# Fitting a nanobody to a YceI-like protein

The target is a lipid/polyisoprenoid-binding YceI-like domain-containing protein from Actinomycetes, and its sequence here may cover just one domain.

Target: MSAVGGGDLGGQQIGCGVYTIDPERSTISFQTRAMFGLMGVRGTFGVGGGKITVADPVEESTAEATVSAEAFSSGNAKRDEHVRSGDYLDAKNHPHFSFVGESFEWSGDHGTLRGQLTVKEVKQPVTLDVTTVSGDEQNLTARATTTIDRFDFGVKTAPGMTGRKLNIVLDIVASR

Starting nanobody (VHH): EVQLVESGGGLVQAGGSLRLSCVASGITVETAALAWYRQPPGNERDWVATIFLGRIEYADSVKGRFTVSRDNAKNTLYLQMNSLEPEDTATYYCWDFINYIWGQGTLVTVSS

Predicted complex (target, then binder):
């Protein structure tokens, strides 16, 4: 498989194959609004690991990853402790969320990766808008965005006071 | 220093009523973002209700049976619990969303 073929994402020569996600160089950022919209809250989830498979044709590409709930951070230690507790994420009993990709569409400068996200045993379809891809035969970086509604996963505590919809930005670094 | 002190718990028969109080100091209940939570024996803590300014929200399991109110002159938040069921048995806590402070809790036991 040539690096010029189905691995040509975003105008880059990205080799086909399996790339390992680097948890330390990858970030999952979120933004939401709390207190009935009066307060913006920003933070990060941890990247637990995963892989990206770049295929030919490119639409056969996919990804799977884990998200560390225990590494949740919003810049306030007391809020983080409460969000990790059984009131929200229950990170002690559910330390990781998982994503498994199912289909990928690419239009030359952006793409859509659809898959299943599991949070605390609740599985829901999610769509990732892939907006930036770059790399070479051995390295891959990508940016994707999505919006997650915590109610879809049964995390319904304190509606209005705790943000319901999270705007997510993923900045992923992977290599082979 | 912010403190929340719950009281009013006790033993009550199914179908009965209780009113819980959460007396606050170091904050003004009228403008605070406060909640009631409960922890059933051997289980995780569950959200019950939230009050912030003119907005009150209830968990589905208590809607129609529980009512949140406050007395600003006494700086106190109340939870009126009617039509109590054995599954309402729990330690009830007051929570402050701004200062991230829990009260010590007050135990409610509902017998069949």
């Amino acid at each position: 498989m040539s690096a010029v073929g189905g691995g040509d994402l975003g105008g880059q020569q990205i080799g086909c194959g399996v790339y390992t996600i680097d948890p330390e160089r990858s970030t999952i950022s979120f933004q939401t609004r709390a207190m009935f919209g009066l307060m913006g809250v920003r933070g990060t989830f941890g990247v637990g690991g995963g892989k990206i498979t770049v295929a030919d044709p490119v639409e056969e590409s996919t990804a799977e990853a884990t998200v560390s709930a225990e590494a949740f951070s919003s810049g306030n230690a007391k809020r983080d402790e409460h969000v990790r507790s059984g009131d929200y994420l229950d990170a002690k009993n559910h330390p990781h969320f998982s994503f498994v990709g199912e289909s990928f569409e690419w239009s030359g400068d952006h793409g859509t990766l659809r898959g299943q996200l599991t949070v605390k045993e609740v599985k829901q379809p999610v769509t990732l808008d892939v907006t930036t891809v770059s790399g070479d035969e051995q390295n891959l970086t990508a940016r994707a965005t999505t919006t997650i509604d915590r109610f879809d996963f049964g995390v319904k505590t304190a509606p209005g006071m705790t943000g319901r919809k999270l705007n997510i930005v993923l900045d992923i670094v992977a290599s082979r | 220093e912010v403190q929340l002190v719950e009281s009013g718990g006790g033993l009550v028969q199914a179908g009965g009523s209780l009113r819980l109080s959460c007396v606050a100091s170091g904050i003004t209940v009228e403008t605070a973002a406060l909640a009631w939570y409960r922890q059933p024996p051997g289980n995780e803590r569950d959200w019950v209700a939230t009050i912030f300014l003119g907005r009150i929200e209830y968990a589905d399991s208590v809607k129609g049976r529980f009512t949140v109110s406050r007395d600003n002159a006494k700086n106190t938040l109340y939870l009126q619990m009617n039509s109590l069921e054995p599954e309402d048995t729990a330690t009830y806590y007051c929570w402050d969303f701004i200062n991230y402070i829990w009260g010590q809790g007050t135990l409610v036991t509902v017998s069949s």

The site is mostly loops. The target's M35, F36 and L38 form a hydrophobic patch with the loop running from T157 to M161. A more polar region includes N76, D87 and the helical residues K78, R79 and H82.

All structures and binding effects here are computed predictions, not laboratory measurements. Numbering runs sequentially along each chain and follows no antibody scheme. Each trial alters the working design, meaning the best so far, and is compared with it.

## CDR3 and the target's M161

Trial 1. Is the nanobody predicted to bind better with F97M?

Result: No, worse. The binder's F97 sits in CDR3, the third binding loop, and rests against the target's A158 and M161. Methionine is also hydrophobic, but trades a rigid ring for a flexible chain. The variant has no reliable placement on the target, so its new contacts are unknown. F97 stays.

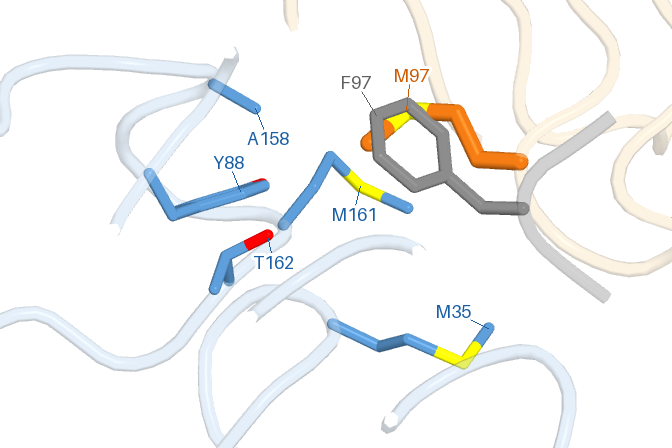
F97M near the target's M35, A158 and M161, with the old side chain gray, the new one orange and target residues blue. In every panel, a dashed line is a polar contact in that particular model; only those that persist from model to model count as bonds in the text.

Trial 2. Which tag fits the predicted binding of R55P, F97V and Y100H together: better, worse or tie?

Result: Worse, by a wide margin. In the working design, R55 of CDR2 lies against the target's F36, while Y100 of CDR3 meets N76, K78 and R79 and hydrogen-bonds to R79. Proline restricts the backbone, and both CDR3 changes shrink a contacting side chain. The modelled complex is too uncertain to show which matters, and the set is dropped.

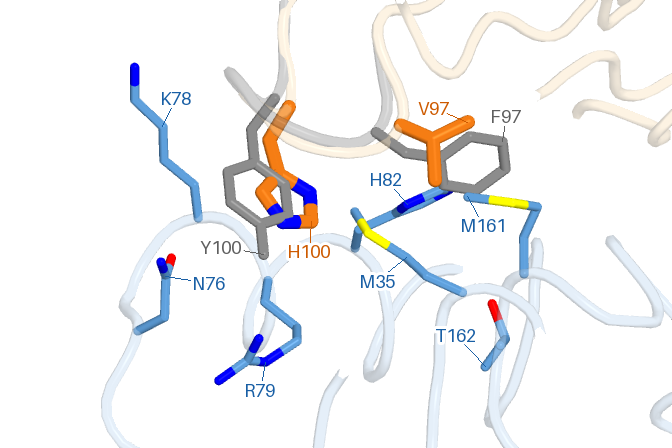
Y100H and F97V laid onto the working design's pose, near the target's M35, K78, R79 and M161.

Trial 3. Does F97L retain, exceed or fall short of the working design's predicted binding?

Result: It falls short. Leucine offers a branched hydrocarbon where the ring meets the target's A158 and M161, but no dependable binding geometry emerges. Together with F97M, this suggests that hydrophobicity alone does not satisfy the position. The starting sequence remains the working design.

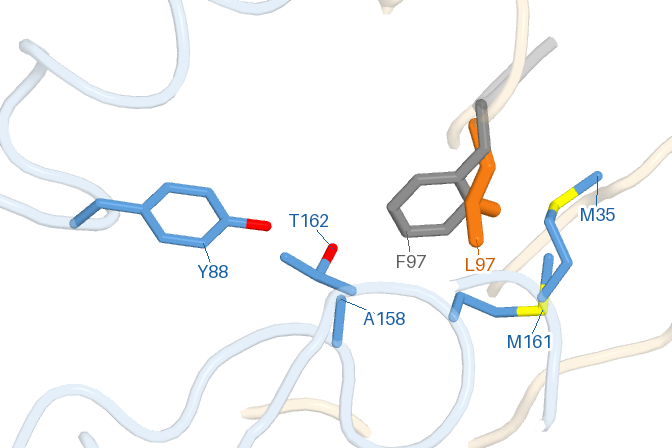
F97L beside the target's M35, Y88, A158 and M161.

## The CDRs around the hydrophobic patch

Trial 4. Does V29I improve the modelled binding?

Result: No, it is about the same. Neither valine nor isoleucine at this CDR1 position keeps steady contact with the target, so the extra carbon probably has nothing to engage. V29 stays.

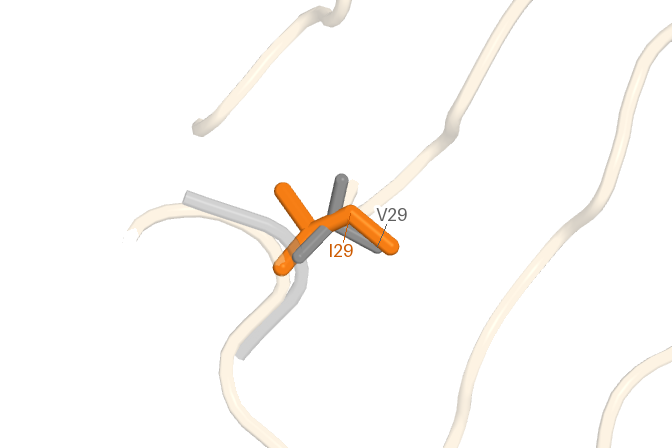
V29I, with no target residue close enough to be drawn.

Trial 5. Is E57M predicted to be better, worse or a tie?

Result: A tie. The binder's E57, in CDR2, only grazes the target's P159, whereas methionine settles against both P159 and F36. Elsewhere, the binder's framework loses the hydrogen bond from Y37 to the target's T157, along with R45's packing and salt bridge to the target's D87. Gains and losses may cancel, and the change is not kept.

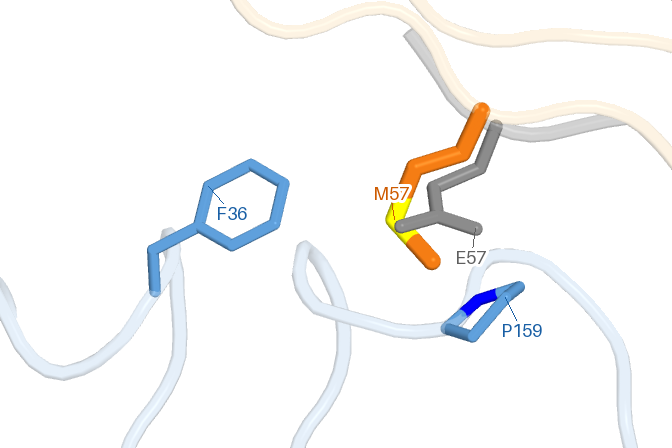
E57M beside the target's F36 and P159.

Trial 6. With A33L, W95S and Y100Q, does computed binding match, exceed or fall short of the working design's?

Result: It falls far short. The binder's A33, in CDR1, touches the target's M161, while W95 and Y100 lay aromatic rings against the helical region, W95 at H82. Leucine could crowd M161, and serine and glutamine give up those broad surfaces. With no trustworthy pose, these remain guesses. None of the changes is kept.

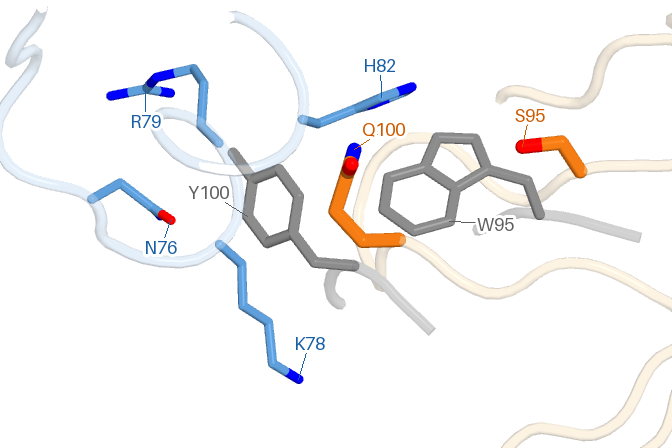
Y100Q and W95S near the target's N76, K78, R79 and H82.

Trial 7. Is the nanobody expected to bind better with A33S?

Result: No, worse. Serine adds a hydroxyl where alanine's methyl group meets the target's M161. Burying that hydroxyl without a partner could be costly, though the variant cannot be placed reliably enough to check. A33 stays.

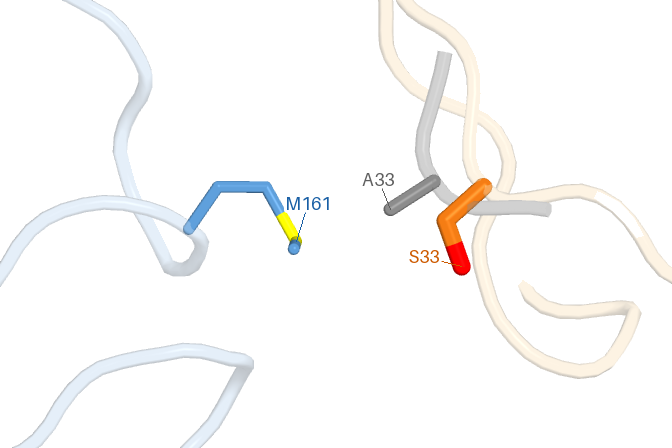
A33S beside the target's M161.

Trial 8. How should F97N be tagged for predicted binding: better, worse or tie?

Result: Better, by a wide margin. Asparagine keeps the contact with the target's M161 and gives up A158. Meanwhile, the binder's A33 gains the target's M35, T50 picks up A158, and Y37 exchanges its hydrogen bond to T157 for packing.

A compact, neutral, polar side chain may let the surrounding surface sit more snugly, although these contacts do not fully explain so large a gain. F97N joins the working design.

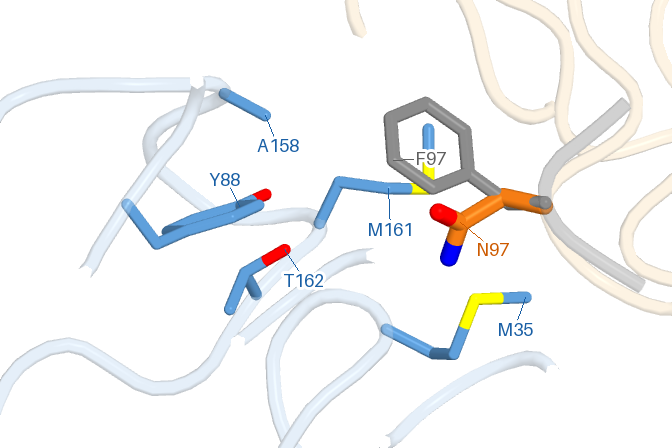
F97N among the target's M35, Y88, A158, M161 and T162.

Trial 9. Does the combination of L34D, R55W and E57F retain, exceed or fall short of the working design's modelled binding?

Result: It falls far short. The binder's R55 and E57 now rest on the target's F36 and P159 respectively, while L34 in CDR1 just brushes M161. The large rings may not fit, or aspartate at 34 may disturb the nanobody's own packing. No convincing pose separates these possibilities, and the set is discarded.

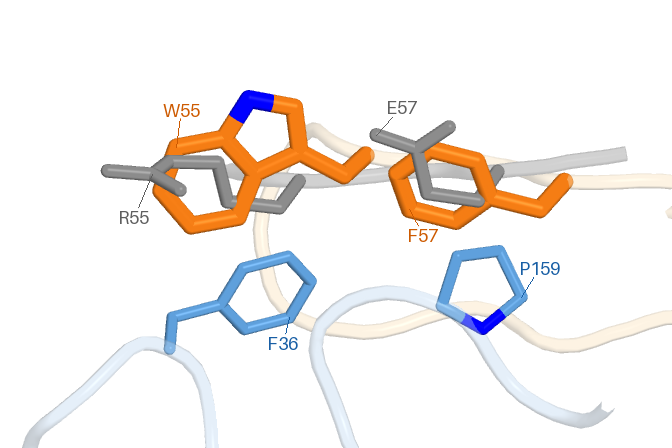
E57F and R55W near the target's F36 and P159.

Trial 10. Does E30S strengthen predicted binding?

Result: No, it is about the same. This CDR1 position has no lasting contact with the target as either glutamate or serine, which probably explains why removing its charge matters little. E30 stays.

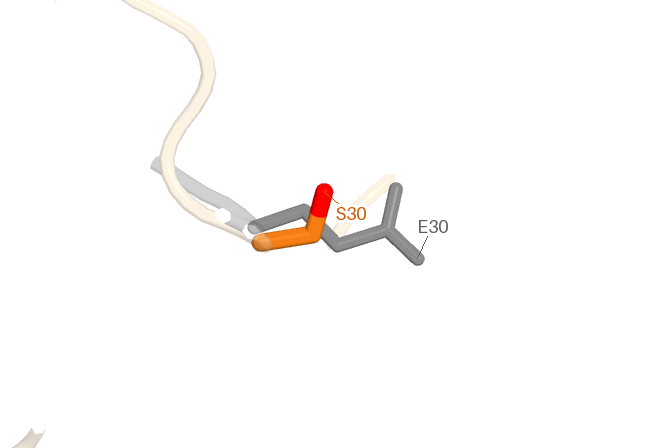
E30S, with no target residue near enough to appear.

## CDR3 between the patch and the helical region

Trial 11. Does N97K come out better, worse or tied in the prediction?

Result: Far worse. Lysine still touches the target's M161 and also reaches M35, while the binder's Y100 loses contact with the target's N76. Placing a long, positively charged side chain between methionines probably costs more than the added contact returns, since a charge pays heavily for leaving water. N97 stays.

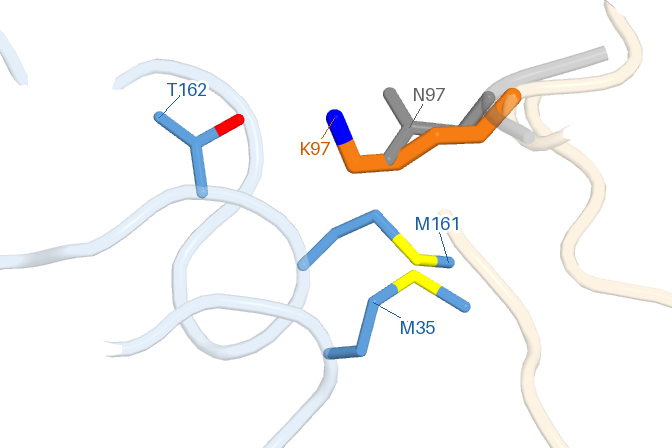
N97K beside the target's M35, M161 and T162.

Trial 12. Is Y100E expected to retain, exceed or fall short of the working design's binding?

Result: It falls far short. Glutamate looks like a natural partner for the target's positive K78 and R79. It does lie against both, and it hydrogen-bonds to N76 and the backbone of R79. However, tyrosine's packing against N76 disappears, and the binder's A33 loses the target's M35.

A broad ring against the long lysine and arginine side chains may be worth more here than an opposite charge. Y100 stays.

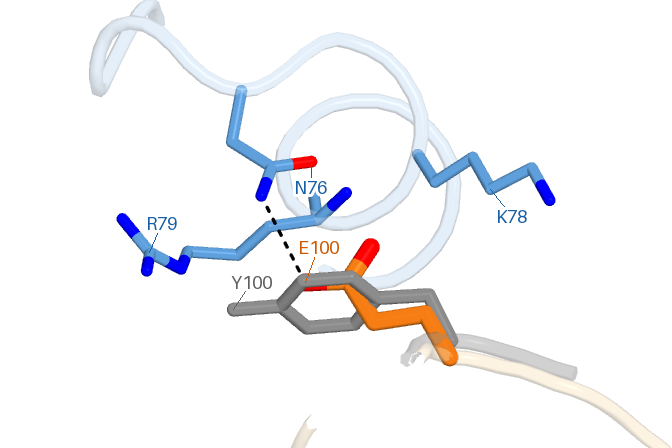
Y100E beside the target's N76, K78 and R79.

## CDR2 and its neighbors at the target's loops

Trial 13. Is binding predicted to improve with L34I, F52I and N97H?

Result: No, it is far worse. The binder's F52, in CDR2, spans the target's M35, F36, L38 and M161, but isoleucine reaches only M35 and F36. The new I34 still skims M161, and H97 still rests against it. Elsewhere, the binder's A33 loses M161 and T50 loses A158.

Thinner coverage of the hydrophobic patch is a plausible cause, though the trial cannot assign it to one change. The working design stands.

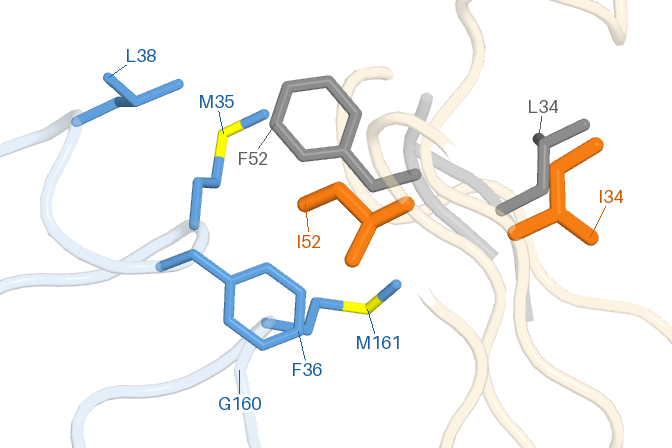
F52I and L34I near the target's M35, F36, L38 and M161.

Trial 14. Are A33T, T50S and Y100L together computed to be better, worse or a tie?

Result: Much worse. Threonine adds bulk and polarity where the binder's A33 meets the target's M35 and M161. Serine removes a methyl group from T50, the CDR2 residue against A158 and M161. Leucine replaces the ring and hydroxyl that Y100 presents to R79. Any of these could hurt, but the variant's placement is unresolved. All are dropped.

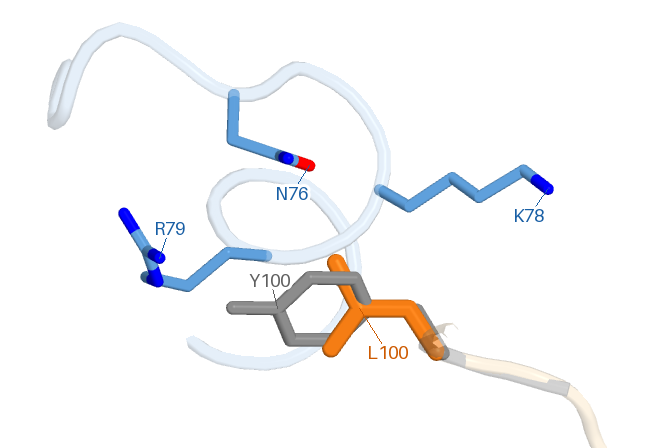
Y100L beside the target's N76, K78 and R79.

Trial 15. Does a variant with L34T, T50D and E57N retain, exceed or fall short of the working design's predicted binding?

Result: It exceeds it. The binder's D50 keeps threonine's contacts with the target's A158 and M161, adds F36 and G160, and hydrogen-bonds to the backbone of G160 and M161. N57 touches F36 as well as P159, while T34 remains at the fringe of M161. In exchange, the binder's F52 loses M161, and Y100 loses its hydrogen bond to R79.

Backbone NH groups are good partners for a carboxylate, which may be why a charge suits this otherwise hydrophobic spot. No variant isolates T50D, so the credit belongs to the set, and all three changes enter the working design.

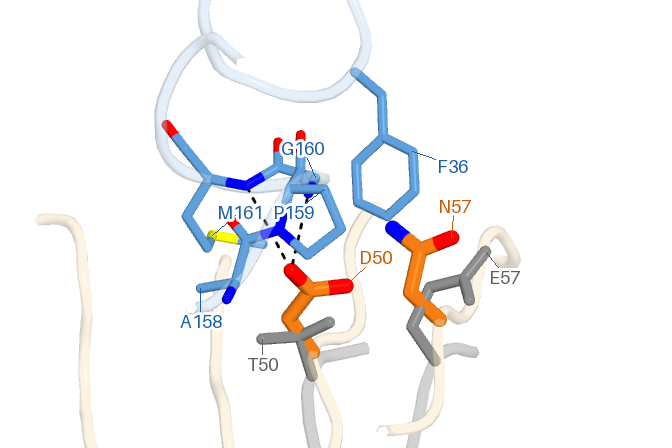
T50D and E57N near the target's F36, A158, P159, G160 and M161.

Trial 16. Do D50I, I98V and Y100H give better modelled binding?

Result: No, far worse. Isoleucine's side chain cannot accept the hydrogen bonds that the binder's D50 receives from the target's backbone. Valine shortens I98, the CDR3 residue against the target's M35, and histidine offers K78 and R79 a smaller ring. The new contacts cannot be established with confidence, and the changes are rejected.

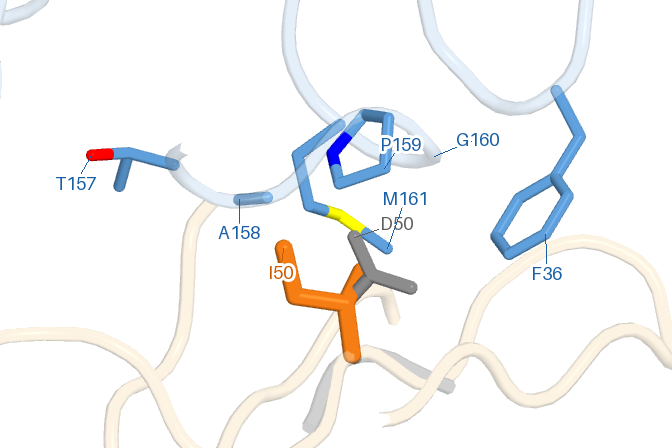
D50I laid onto the working design's pose, beside the target's F36 and its loop from T157 to M161.

## The whole interface

The best design comes from trial 15 and carries L34T, T50D, E57N and F97N. It is predicted to bind far better than the starting nanobody, and its interface is modelled with confidence.

Final nanobody: EVQLVESGGGLVQAGGSLRLSCVASGITVETAATAWYRQPPGNERDWVADIFLGRINYADSVKGRFTVSRDNAKNTLYLQMNSLEPEDTATYYCWDNINYIWGQGTLVTVSS

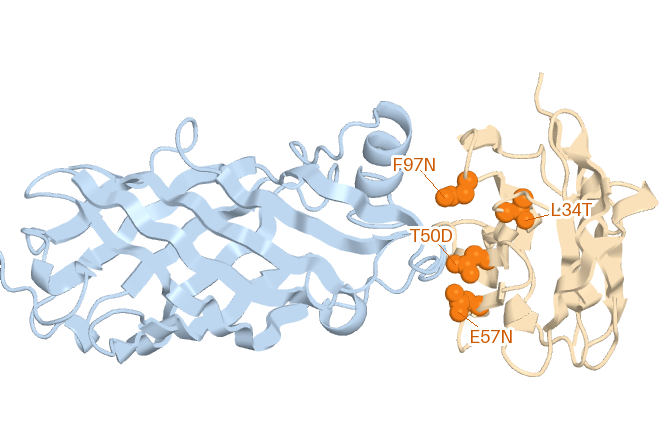
The final complex, with the target pale blue, the binder pale orange and the side chains that differ from the start shown as orange spheres.

## What this target wants from a binder

The predictions favor hydrophobic cover over the target's M35, F36 and L38. An aromatic ring at binder position 52 spans that patch, with I98 against M35 and a small, nonpolar A33 against M35 and M161.

Along the target's T157 to M161 loop, they favor short polar side chains in particular places. Neutral asparagine at binder position 97 has the clearest support, as the only single change to improve predicted binding. D50, which bonds to the loop's backbone, is favored as a package with T34 and N57.

At the helical region, the predictions favor the binder's Y100 against K78 and R79. W95 covers the target's H82, though it is never changed alone. The framework's Y37 and W47 meet the target's loops, and R45 forms a salt bridge with the target's D87, but no trial tests those positions.

The predictions argue against methionine, leucine or lysine at binder position 97, serine at 33 and glutamate at 100. They also disfavor the combinations that remove the rings at 52, 95 or 100, while the changes at 29 and 30, away from the target, make little difference.